# Designing a minibinder against a DUF2513 domain-containing protein

An exposed strand poses a two-part chemical problem: its backbone needs hydrogen-bond partners, while the greasy and charged side chains around it need compatible neighbours. Here an 88-residue minibinder faced such a site on a DUF2513 domain-containing protein from Gammaproteobacteria. Every structure and binding verdict below came from computation, not experiment.

Target sequence: MKIDHDYLKGLLEAFEDSGEPQTNIKLLLAQGYDYRTPEFLFHMRLLADRYLISRTNGGMGFGFSEASDSGGSWAVMPLRLTADGHDFLETMRNKEVWNTVKTGFKDASIGTLVDVSKRLFDGYVQKKIDGLLEQ

Starting binder: KFPIFSIKDDDGNEEIFLSKKDISEKAKEEFKKEAKKILTKDGAKSVEVEDEDDDDDGDSRQLVKIKGVSSKSKKEFMRYLKKFLKNN

Initially, I4, S6 and K8 in the binder's first strand paired with the backbone of target G72, W74 and V76. Between them, binder F5 lay against target R36 and W74, and binder I7 sat among target I25, K26, Y35, W74 and V76. Each round made replacements in the running best and was compared with it.

## 1. D10S+K67S

With D10S+K67S, the predicted interaction was undisturbed. Binder loop residue D10 had only grazed target V76, and serine made no lasting contact. Position 67, in the binder's fourth strand, engaged nothing on the target before or after. Neither replacement was kept.

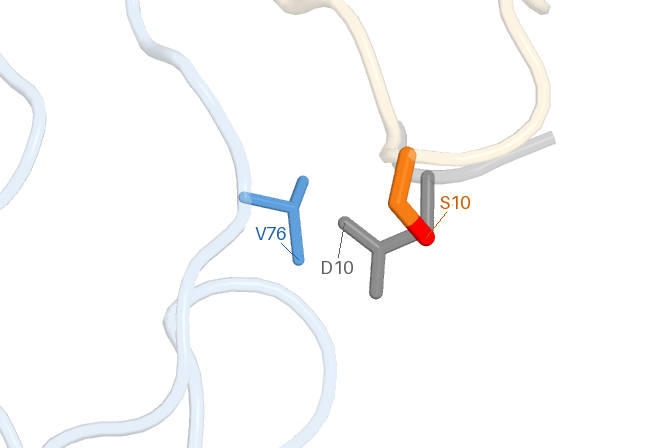
Binder D10S beside target V76, with the old side chain gray, the new one orange and the target blue. Only one of the repeated predictions is pictured each time, with dashes for its possible hydrogen bonds; the description keeps to bonds found in a majority of the models.

## 2. P3A+D10M

My read on P3A+D10M: probably no real difference in predicted affinity. In the binder's first strand, alanine only brushed target S70, where proline had rested against it. Methionine in the loop, though greasier than aspartate, still merely skimmed target V76. Both were dropped.

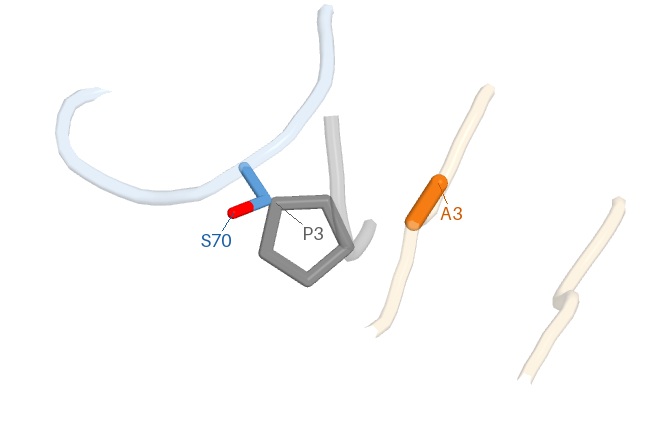
Binder P3A beside target S70.

## 3. P3R+S6T+K8H

The P3R+S6T+K8H variant was predicted to bind more tightly than the running best, and took its place. Binder T6 and H8 preserved the strand pairing. T6 added a hydrogen bond to target S73, while H8 added one to the backbone of target W74 and leaned on target A75. Binder R3 lightly touched target R36, P38 and S70. Threonine suits strands and proline usually does not, so backbone preference may also have helped, but no replacement was tested alone.

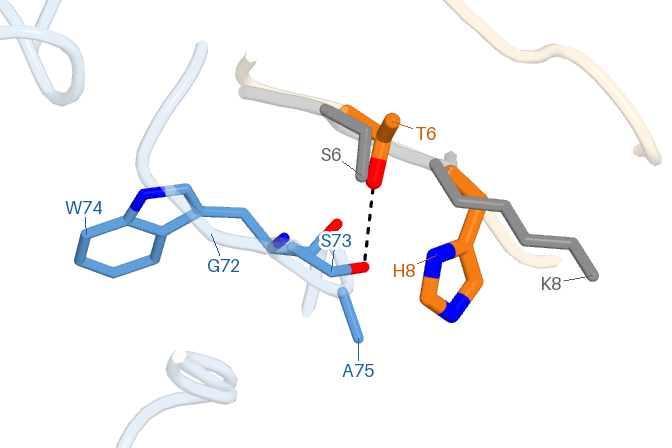
Binder K8H and S6T with target G72, S73, W74 and A75.

## 4. F2K

The computed binding verdict on F2K was steady. This binder loop residue hydrogen-bonded to target S70 through its backbone, which lysine could do as readily as phenylalanine. A backbone bond between binder I4 and target S70 disappeared without evident cost. Binder F2 stayed.

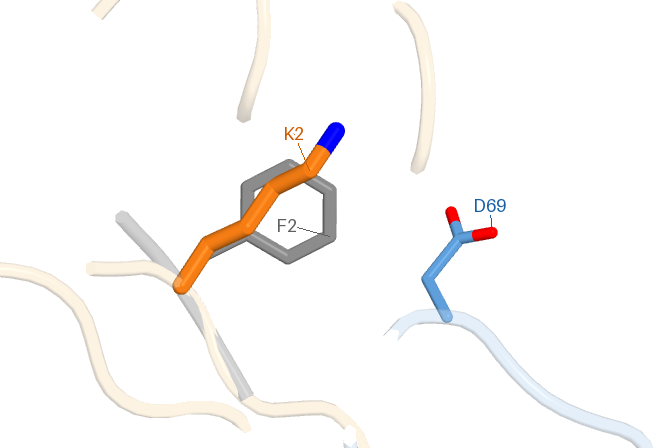
Binder F2K near target D69.

## 5. F2S+E15A+R61L

Bottom line on F2S+E15A+R61L: much poorer predicted binding. The variant could not be placed reliably on the target and was discarded. Alanine removed the charge with which binder E15, in the second strand, had paired with target K26. That was a plausible cost, but inseparable from changing binder F2, or binder R61, which had sat in the fourth strand near the similarly charged target R36.

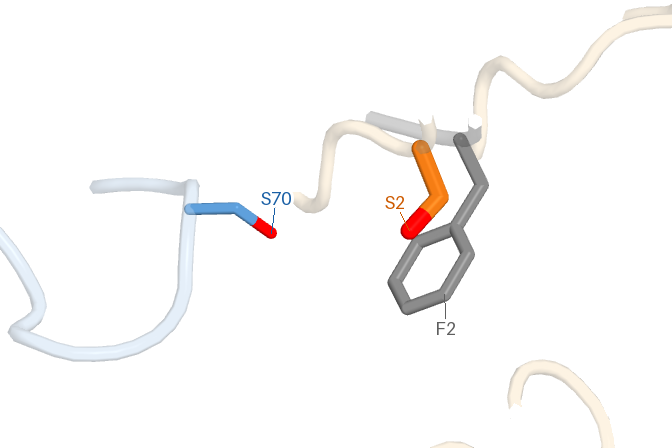
Binder F2S beside target S70.

## 6. R3Y+D9V+F17M

Due to R3Y+D9V+F17M, the modelled interaction was severely undermined, and none was kept. Previously, binder R3 had made glancing contacts, binder D9 had rested on target V76, and binder F17, in the second strand, had lain against target R36. Aromatic rings associate well with arginine, so losing that ring may have mattered, although no dependable bound arrangement emerged to show it.

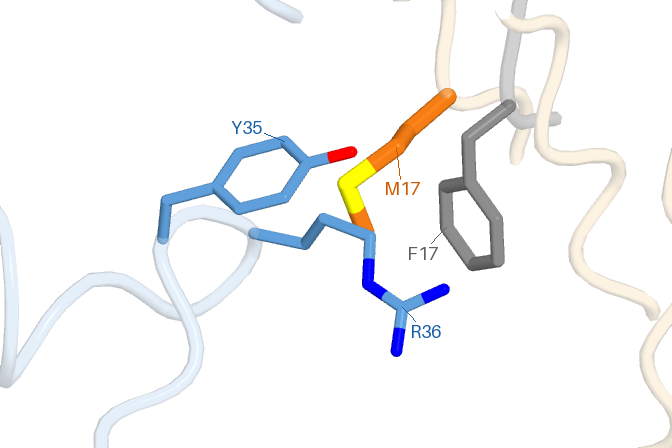
Binder F17M, laid onto the earlier design's pose, with target Y35 and R36.

## 7. I7L

My read on I7L: probably a gain in predicted affinity. In the binder's first strand, leucine retained target I25, K26, Y35 and V76 as neighbours but gave up W74, while binder F5 gained contact with target F64. Leucine matches isoleucine in size but branches farther from the backbone, suggesting that shape improved the fit in this largely nonpolar patch. I7L was carried forward.

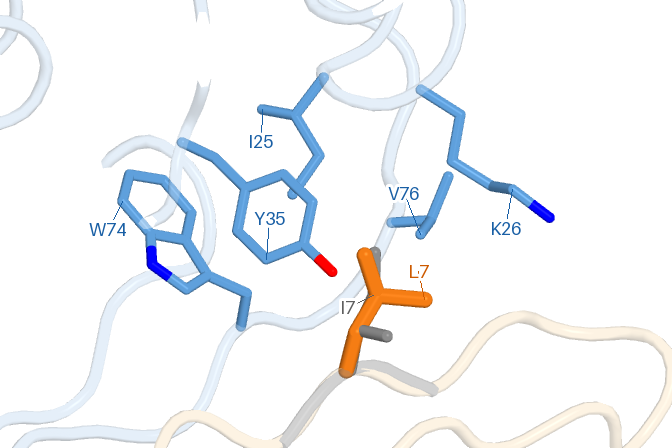
Binder I7L among target I25, K26, Y35, W74 and V76.

## 8. L7V+E15Q+F17A

The L7V+E15Q+F17A variant was expected to bind less tightly than the running best, and was set aside. The smaller binder V7 reached only target Y35 and W74. Neutral binder Q15 lost the salt bridge to target K26, and binder A17 scarcely reached target Y35 and R36. New salt bridges, from binder D9 to target K26 and binder R61 to target D34, apparently failed to compensate, and R61 also approached the positive target R36.

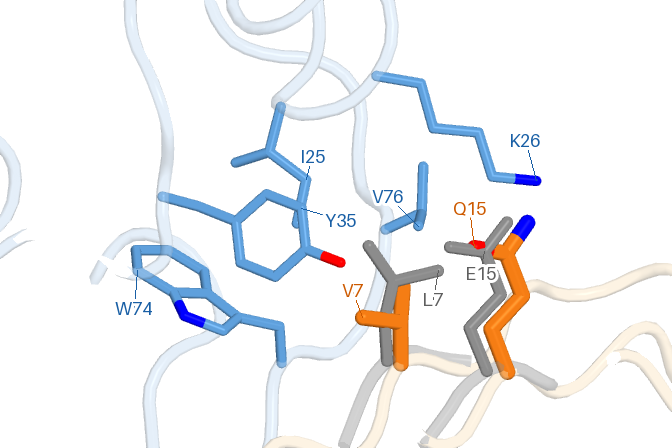
Binder L7V and E15Q with target I25, K26, Y35, W74 and V76.

## 9. D9N+E15R+F17Y

The verdict on D9N+E15R+F17Y was that predicted binding worsened sharply, so the running best stood. No trustworthy complex emerged. Reversing the charge at binder position 15 could have turned attraction to target K26 into repulsion, though the subtler changes facing target V76 and R36 may have contributed.

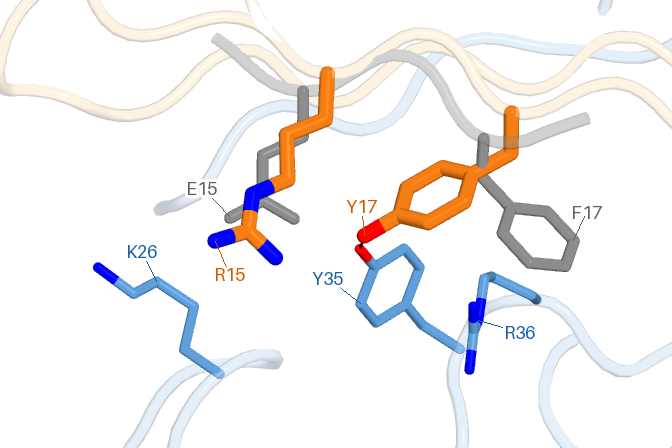
Binder F17Y and E15R with target K26, Y35 and R36.

## 10. T6Q+L7F

Bottom line on T6Q+L7F: far poorer computed binding, with no reliable placement on the target. Both replacements lay in the binder's pairing strand. Glutamine removed the hydroxyl that had bonded to target S73, and phenylalanine may have been too bulky for leucine's niche. Neither was retained.

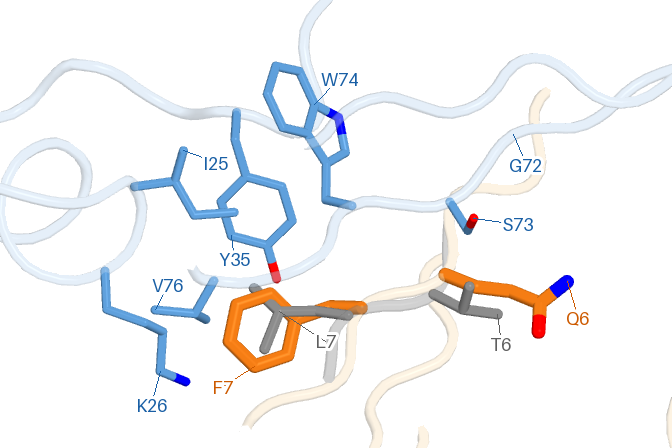
Binder L7F and T6Q with target I25, K26, Y35, G72, S73, W74 and V76.

## 11. F5I

Due to F5I, the predicted interaction was reinforced. Isoleucine in the binder's first strand kept contact with target R36, G71 and G72 and exchanged target F64 for Y35. Binder E15 also gained a hydrogen bond to that tyrosine. A compact, strand-favoring side chain may have let this region settle more neatly. F5I joined the running best.

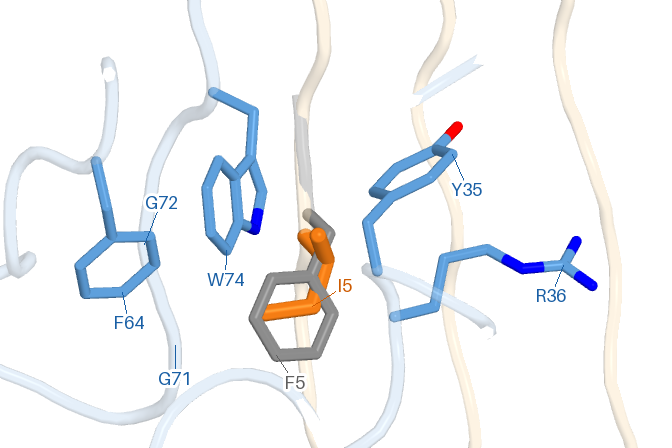
Binder F5I with target Y35, R36, F64, G71, G72 and W74.

## 12. K82N

My read on K82N: probably no real difference in modelled affinity. In the binder's second helix, lysine had formed a salt bridge with target D69, whereas asparagine found no lasting partner. The bridge apparently contributed little, as often happens when water competes for charges. The replacement was not adopted in this round.

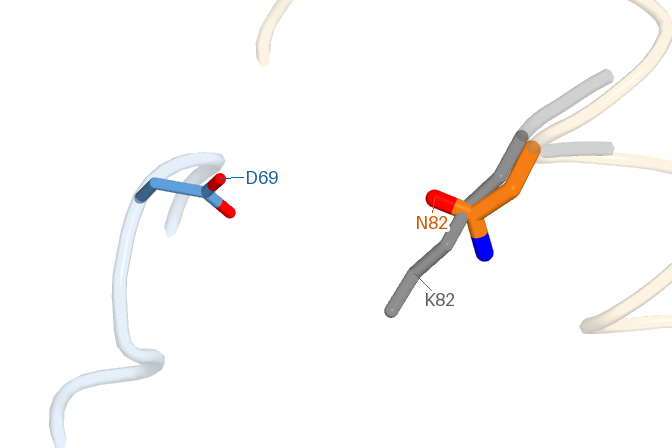
Binder K82N near target D69.

## 13. D55E

Taken alone, D55E gave a variant predicted to bind about as tightly as the running best. It lengthened an acidic side chain in a binder loop that had no persistent target contact in either form. Binder D55 remained.

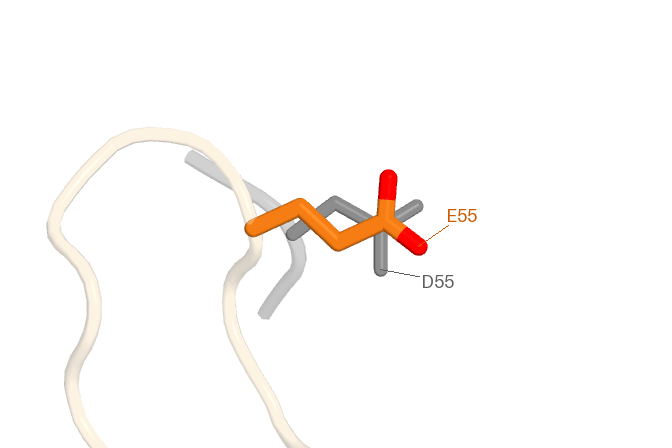
Binder D55E, with no target residue close enough to draw.

## 14. R3S+I5M+F17Q

The computed verdict on R3S+I5M+F17Q was greatly worsened binding, and all three were dropped. By now binder R3 hydrogen-bonded to the backbone of target R36 and rested on target P38; the short serine only grazed target S70. Binder M5 traded target Y35 and G71 for F64 and W74, and binder Q17 still met target R36, but without a ring. Binder F2 also lost its packing against target S70. Any of these could have contributed.

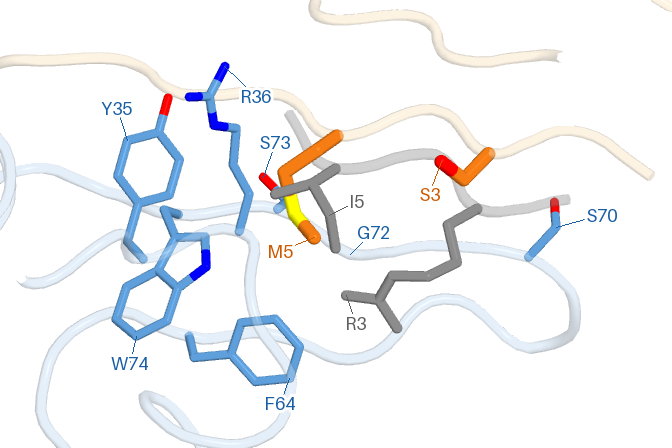
Binder I5M and R3S with target Y35, R36, F64, S70, G72, S73 and W74.

## 15. D59N+I66M+K86R

Bottom line on D59N+I66M+K86R: improved predicted binding, and all three were carried forward. Binder positions 59 and 66, in the fourth strand, and 86, in the second helix, made no sustained target contact before or after. The only new proximity put binder R61 near the like-charged target R36, so the contacts did not explain the gain.

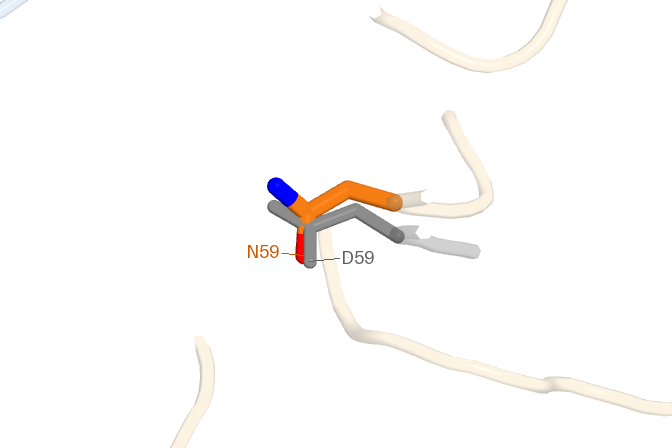
Binder D59N, with no target residue close enough to draw.

## 16. F31I+K82N

Due to F31I+K82N, the modelled interaction was reinforced, and both were kept. Binder K82 no longer held a steady partner, whereas N82 hydrogen-bonded to the backbone of target D69, which binder M78 now also touched. Binder I4 shifted its backbone bonding from target S70 and G72 to G71, and took over from binder F2 in resting against target S70. Position 31, in the binder's first helix, stayed off the interface but may have altered internal packing. K82N alone had been neutral in an earlier design, so neither replacement could claim the credit.

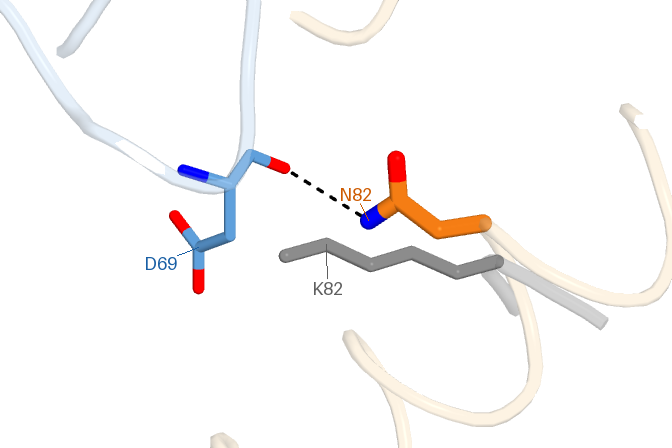
Binder K82N beside target D69.

## What this target wants from a binder

Round 16 gave the overall best design, predicted to bind far better than the start and with a confidently modelled interface. It carried P3R+F5I+S6T+I7L+K8H+F31I+D59N+I66M+K82N+K86R.

Final binder: KFRIITLHDDDGNEEIFLSKKDISEKAKEEIKKEAKKILTKDGAKSVEVEDEDDDDDGNSRQLVKMKGVSSKSKKEFMRYLNKFLRNN

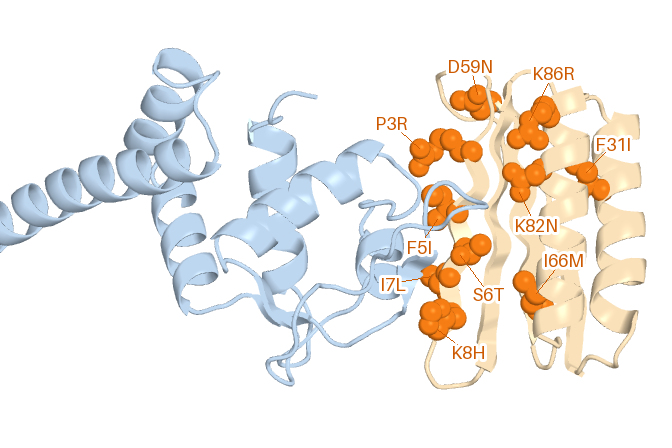
The whole final complex, with the target pale blue, the binder pale orange and side chains that differ from the start as orange spheres.

The predictions favored a binder strand pairing through positions 4, 6 and 8 with the target backbone between G71 and V76. Medium-sized aliphatic side chains suited the intervening binder positions: isoleucine at 5 against target Y35 and R36, and leucine at 7 among target I25, K26, Y35 and V76. These were the clearest lessons, since each was tested alone. Binder R3, T6 and H8, all able to hydrogen-bond, were favored as a group.

Beside that strand, the favored designs kept an acid at binder position 15 for target K26 and Y35, and phenylalanine at binder position 17 for target R36. Every variant altering either fared worse, though always alongside other replacements. With the same caveat, the predictions argued against shrinking or enlarging binder L7, lengthening T6, or giving up R3 or D9.